Q: One arginine on a helix of the target has acidic binder residues gathered around it. The target is holo-[acyl-carrier-protein] synthase from Zavarzinella, possibly just one domain of it: MDAVGLGTEIVECARVRAMIDEHAERFLTRVYTPDEVRYCQTRKNSTEHFAAIWAAKEAVFKALRVAGRGGAPWAQIEVEYRDDAPRVKVRGTIRQRMVEAGVGSILLTTAFSRHYATATAVALRAGAG

The binder is a nanobody, which starts as: QVQLVESGGGVVQTGDSLMLSCTVSGHTFGIVRLGWFRQTPRKQREFVAAIVLEDDDMIYGNSVKGRFTVSRDNAKNMVYLRMNSLKPEDTAVYFCAVVVNDPFFEIDPEAFDYWGQGTQVTVSS

How does it meet that arginine?

A: That is the target's Arg95, which forms salt bridges with Glu54, Asp55 and Asp57 of the binder's CDR2. The binder's CDR3 lies along neighboring strands and reaches the target's C-terminal tail. Numbering is sequential along each chain, with no antibody scheme. All structures and changes in binding here are computed, not measured. Each trial alters the reference, the best design so far.

Q: What does Ile59Trp/Phe104Glu do to the starting design?

A: It is predicted to impair binding severely, and no reliable complex emerges. In CDR2, Ile59 rests on the target's Arg95, Gln96 and Val99; in CDR3, Phe104 covers the target's Arg82, Arg87, Val88 and Lys89. Tryptophan may crowd the helix, while glutamate, though suited to basic neighbors, lacks the ring's broad surface. Either could be responsible.

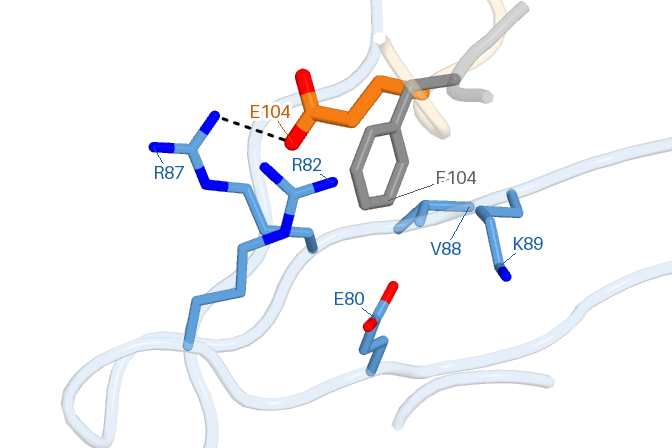
Phe104Glu beside the target's Arg82, Arg87 and Lys89, with the old side chain gray, the new one orange and target residues blue. Here and below, any dashes link polar atoms that lie close in one sampled model; some don't hold up in repeat predictions, and the text doesn't count them.

Q: What about Asp57Phe/Asp108Asn?

A: The pair is computed to be unfavorable, and the binder's placement becomes uncertain. Phenylalanine cannot keep Asp57's salt bridge to the target's Arg95. In CDR3, Asp108 touches the target's Gly104 and Ala126 and hydrogen-bonds to the Gly127 backbone. Asparagine could in principle do likewise, but the two effects cannot be separated.

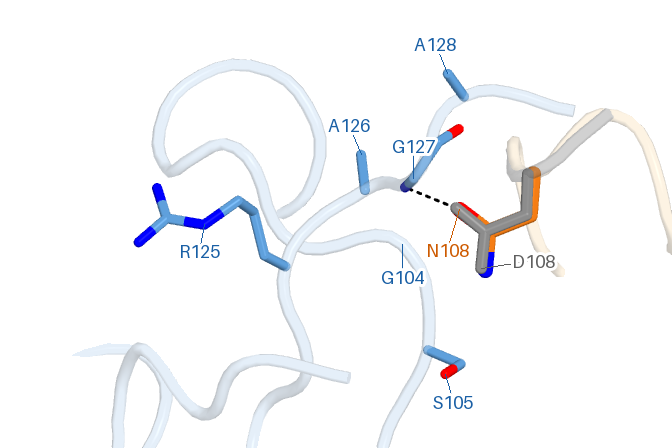
Asp108Asn near the target's Gly104, Ala126 and Gly127.

Q: And Ile107Leu, in CDR3?

A: Predicted binding is essentially unchanged, so the reference stays. Leucine keeps isoleucine's contact with the target's Val99 and its backbone hydrogen bond to Gly104, but gives up packing against Val103, Gly104 and Ala126. The binder's Asn62 also stops leaning on the target's Glu100. Those lost contacts seem dispensable here.

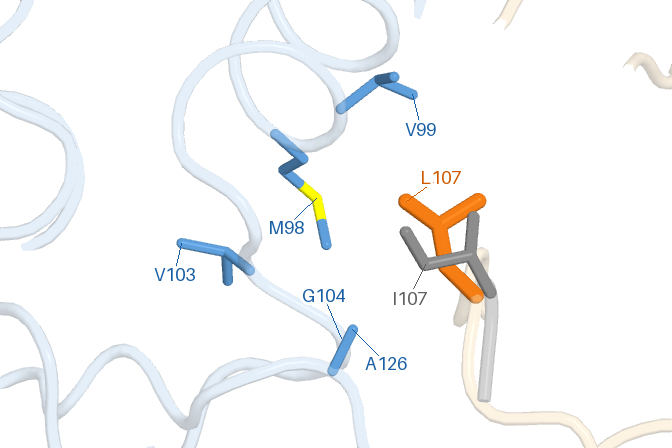
Ile107Leu among the target's Val99, Val103, Gly104 and Ala126.

Q: How does Glu54Trp fare?

A: The modelled interaction gets much weaker, with no trustworthy arrangement to inspect. Glu54 lies against the target's Arg91 and pairs its charge with both Arg91 and Arg95. Tryptophan can stack on arginine, but it is bulky and neutral, and probably cannot stand in for a carboxylate between these positive charges.

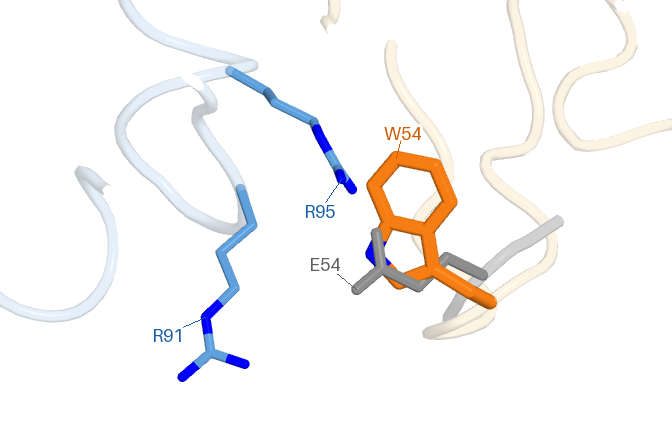
Glu54Trp next to the target's Arg91 and Arg95.

Q: What comes of Phe105His/Ile107Val?

A: This is a far poorer predicted binder, without a dependable bound position. The binder's Phe105 sits against the target's Val90, Arg95 and Met98, a largely greasy surface that includes the arginine's stem. Histidine is smaller and more polar, and valine shortens the binder's reach toward the target's Val99. Both could loosen the hydrophobic packing.

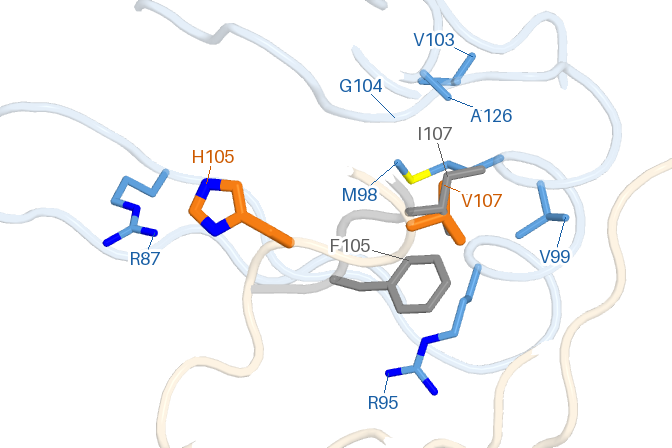
Phe105His and Ile107Val with the target's Arg95, Met98, Val99 and Val103.

Q: And Phe105Leu by itself?

A: It is computed to be strongly unfavorable, and again the complex is unresolved. Leucine is still hydrophobic, so greasiness alone appears insufficient against the target's Val90, Arg95 and Met98. The size and flat shape of phenylalanine probably matter.

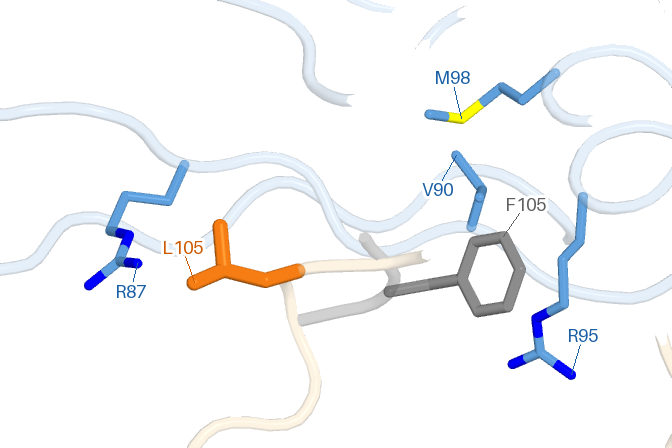
Phe105Leu facing the target's Val90, Arg95 and Met98.

Q: What happens with Asp55Tyr/Phe104Leu?

A: Together they are predicted to impair binding greatly, leaving no credible docking. Tyrosine removes the charge that Asp55 offers the target's Arg95, and leucine removes the ring spread over the target's strand from Arg87 to Lys89. Neither loss can be singled out.

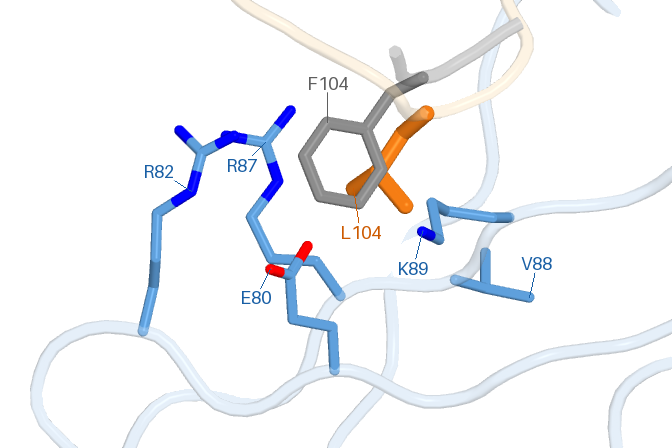
Phe104Leu beside the target's Arg82, Arg87, Val88 and Lys89.

Q: What does Phe104Tyr do?

A: It is predicted to improve binding and becomes the reference. The ring still lies on the target's Arg87, Val88 and Lys89, while the side chain now hydrogen-bonds to Glu80 and to Arg82, which phenylalanine only pressed against. A hydroxyl can both donate and accept, which likely suits this charged edge. The binder's Asn62 loses its packing on the target's Glu100, evidently a tolerable cost.

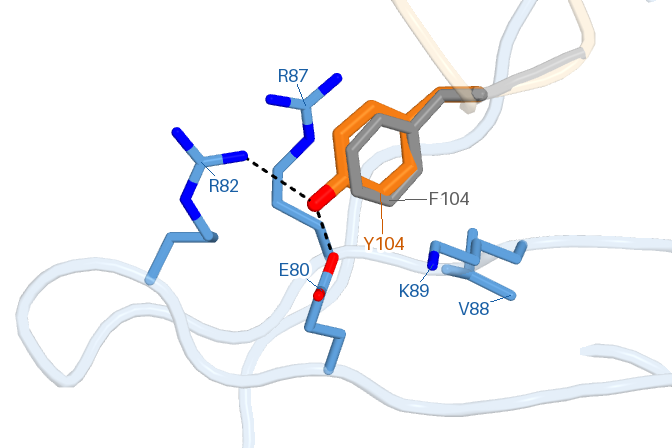
Phe104Tyr with the target's Glu80, Arg82, Arg87 and Lys89.

Q: What if that position then undergoes Tyr104Arg?

A: The modelled interaction gets weaker. The hydrogen bonds to the target's Glu80 and Arg82 disappear, and the new side chain rests only on Arg87, putting like charges close together. Gains elsewhere, including a salt bridge from the binder's Asp102 to that same Arg87, apparently fail to compensate.

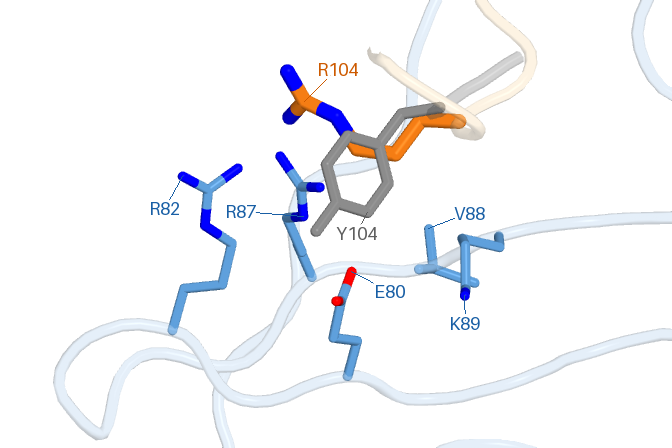
Tyr104Arg near the target's Glu80, Arg82 and Arg87.

Q: How about Phe105Leu/Glu110Pro?

A: The result is a much poorer predicted binder whose position cannot be trusted. Glu110, in CDR3, only grazes the target's Ala128 and Gly129, although proline could distort the loop. Phe105Leu was already damaging alone, so losing the ring against the target's Val90, Arg95 and Met98 may be explanation enough.

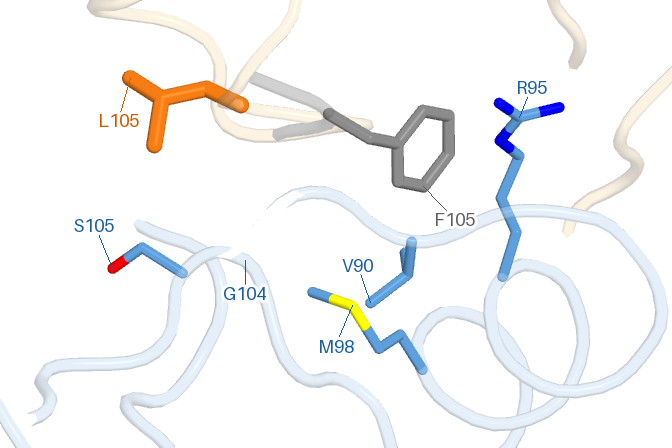
Phe105Leu against the target's Val90, Arg95 and Met98.

Q: And Pro103Ile/Tyr104Leu?

A: This combination is computed to be highly unfavorable. Isoleucine preserves proline's contact with the target's Lys89, but leucine reaches only Arg87, losing tyrosine's hydrogen bonds and its coverage of Val88 and Lys89. That shrunken footprint is a plausible cause, though removing proline may also make CDR3 floppier.

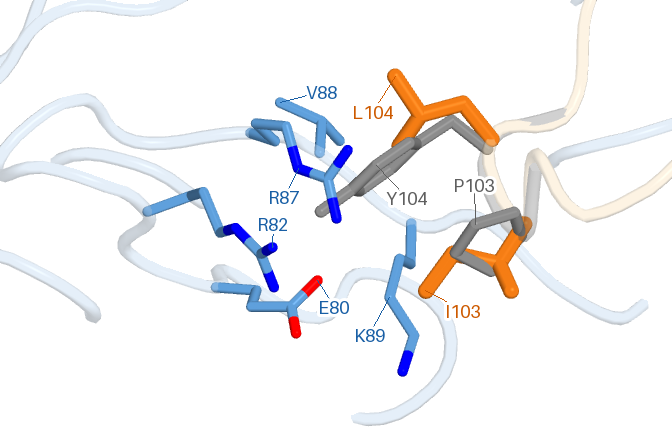
Pro103Ile and Tyr104Leu beside the target's Arg87, Val88 and Lys89.

Q: What is the effect of Tyr104Phe/Asp108Thr?

A: It is predicted to impair binding. Phenylalanine keeps the ring packing but cannot hydrogen-bond to the target's Glu80 and Arg82, undoing the earlier gain. Threonine touches the target's Gly104 but lets go of Ala126 and Gly127, and may add to the loss. The binder's Gln44 bonds to the target's Gly127 and its Glu106 pairs with the target's Arg87, without restoring the balance.

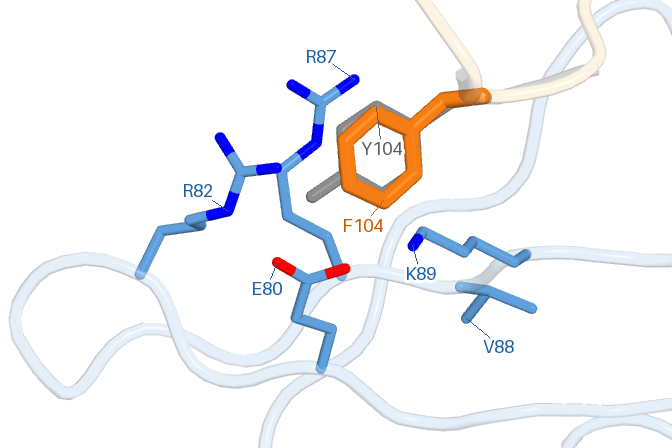
Tyr104Phe with the target's Glu80, Arg82 and Arg87.

Q: What about Asp55Ser/Asp108Asn?

A: The modelled interaction gets far weaker, and no convincing complex forms. Serine is short and neutral, so it cannot maintain Asp55's salt bridge to the target's Arg95. Both trials that replace Asp55 fare badly, but so do both that include Asp108Asn beside the target's tail, so the cause remains open.

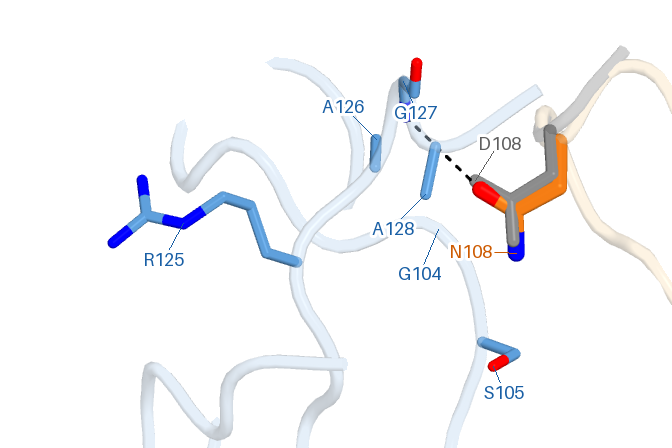
Asp108Asn by the target's Arg125, Ala126 and Gly127.

Q: And Asp108Ser alone?

A: It is computed to be roughly neutral and is not carried forward. Serine merely brushes the target's Gly104 and Arg125 to Gly127, losing aspartate's hydrogen bond to the Gly127 backbone, while the binder's Glu54 gains packing on the target's Arg91. A negative charge at binder position 108 seems unnecessary.

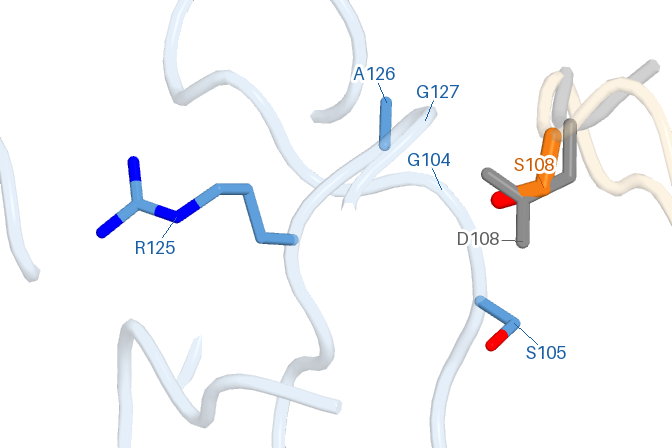
Asp108Ser near the target's Gly104, Ala126 and Gly127.

Q: How does Tyr104Ile/Ile107Met turn out?

A: It gives a substantially poorer predicted binder. Isoleucine at 104 touches the target's Arg87 and Lys89 but loses Val88 and the hydrogen bonds to Glu80 and Arg82. Methionine keeps the target's Val99 and the Gly104 backbone bond while losing Val103 and Ala126, much as the tolerated leucine does. Suspicion therefore falls on the missing ring, without proof.

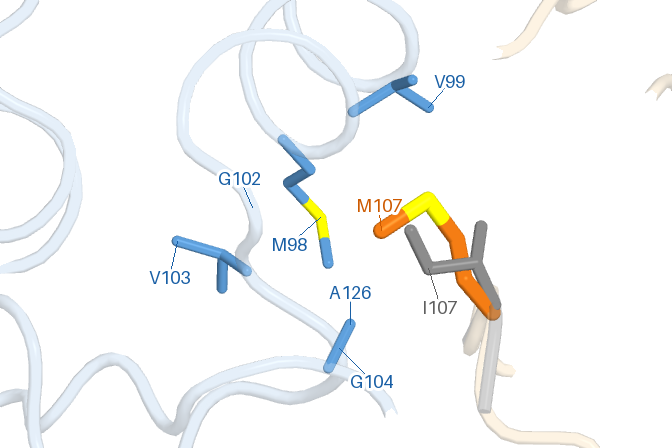
Ile107Met among the target's Val99, Val103, Gly104 and Ala126.

Q: What does Asp57Gln/Glu106Asn do?

A: The pair is computed to be favorable, and both enter the reference. Gln57 trades the salt bridge with the target's Arg95 for a hydrogen bond, and also lies against Gly92 and bonds to its backbone. A longer, neutral amide may fit well where the binder's Glu54 and Asp55 already supply charge. In CDR3, Glu106 rests on the target's Ser105, which Asn106 only skims, and the binder's Phe105 gains contact with the target's Val99. Neither substitution can take sole credit.

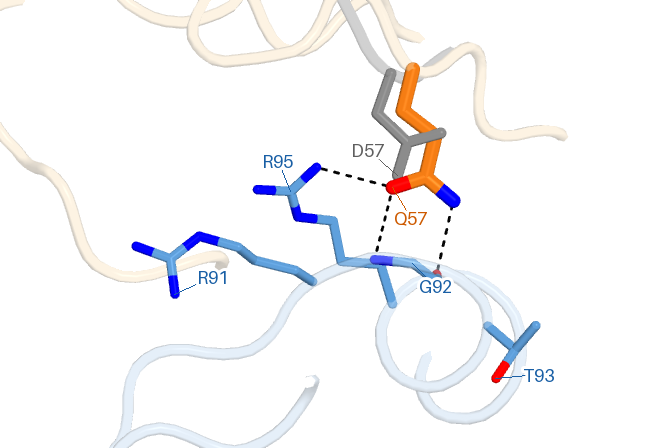
Asp57Gln with the target's Arg91, Gly92 and Arg95.

Q: And Asp102Asn/Asp108Ser?

A: The modelled interaction gets stronger, and both are kept. Binder position 102, in CDR3, has no lasting target contact before or after. Ser108 here retains aspartate's packing on the target's Ala126 and hydrogen bond to Gly127, and the binder's Asn106 settles against the target's Gly104. These contacts hardly explain the gain. Since Asp108Ser was neutral earlier, Asp102Asn or the changed surroundings may be responsible.

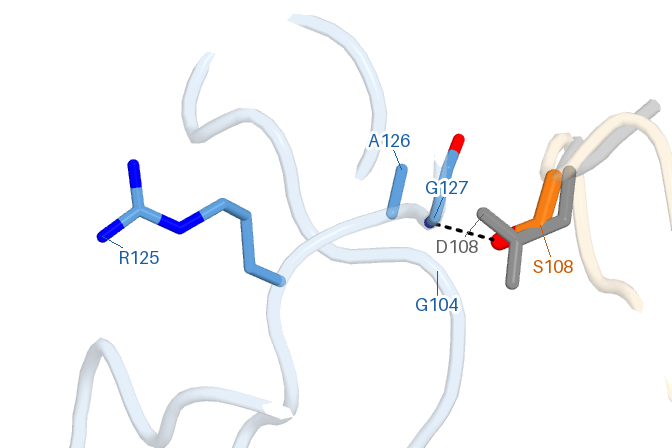
Asp108Ser beside the target's Gly104, Ala126 and Gly127.

Q: Which design is best overall?

A: The one carrying Asp57Gln/Asp102Asn/Phe104Tyr/Glu106Asn/Asp108Ser. It is a far better predicted binder than the start, with a confidently modelled interface. Its sequence is: QVQLVESGGGVVQTGDSLMLSCTVSGHTFGIVRLGWFRQTPRKQREFVAAIVLEDDQMIYGNSVKGRFTVSRDNAKNMVYLRMNSLKPEDTAVYFCAVVVNNPYFNISPEAFDYWGQGTQVTVSS

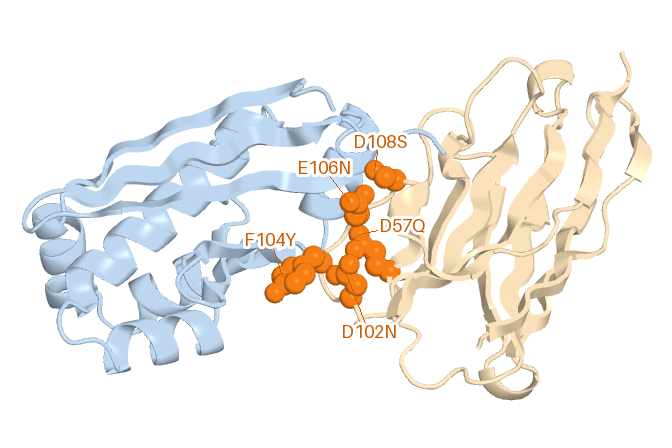
The whole final complex, with the target pale blue, the binder pale orange and the side chains that differ from the start as orange spheres.

Q: What does this target want from a binder?

A: The predictions favor adjacent aromatic rings in CDR3. Binder position 104 does best with tyrosine, lying across the target's Arg87 to Lys89 and hydrogen-bonding to Glu80 and Arg82. Position 105 favors phenylalanine against the target's Val90, Arg95 and Met98. Position 107 accepts isoleucine or leucine against the target's Val99, which the binder's Phe47 and Ile59 also cover.

In CDR2, they favor glutamate at 54, facing the target's Arg91 and Arg95, and probably aspartate at 55. Neutral polar residues suit binder positions 57, 102, 106 and 108 in the combinations tried. The predictions argue against aliphatic or charged residues at 104, leucine at 105, and aromatic replacements for the CDR2 acids, though only Glu54Trp isolates that last effect.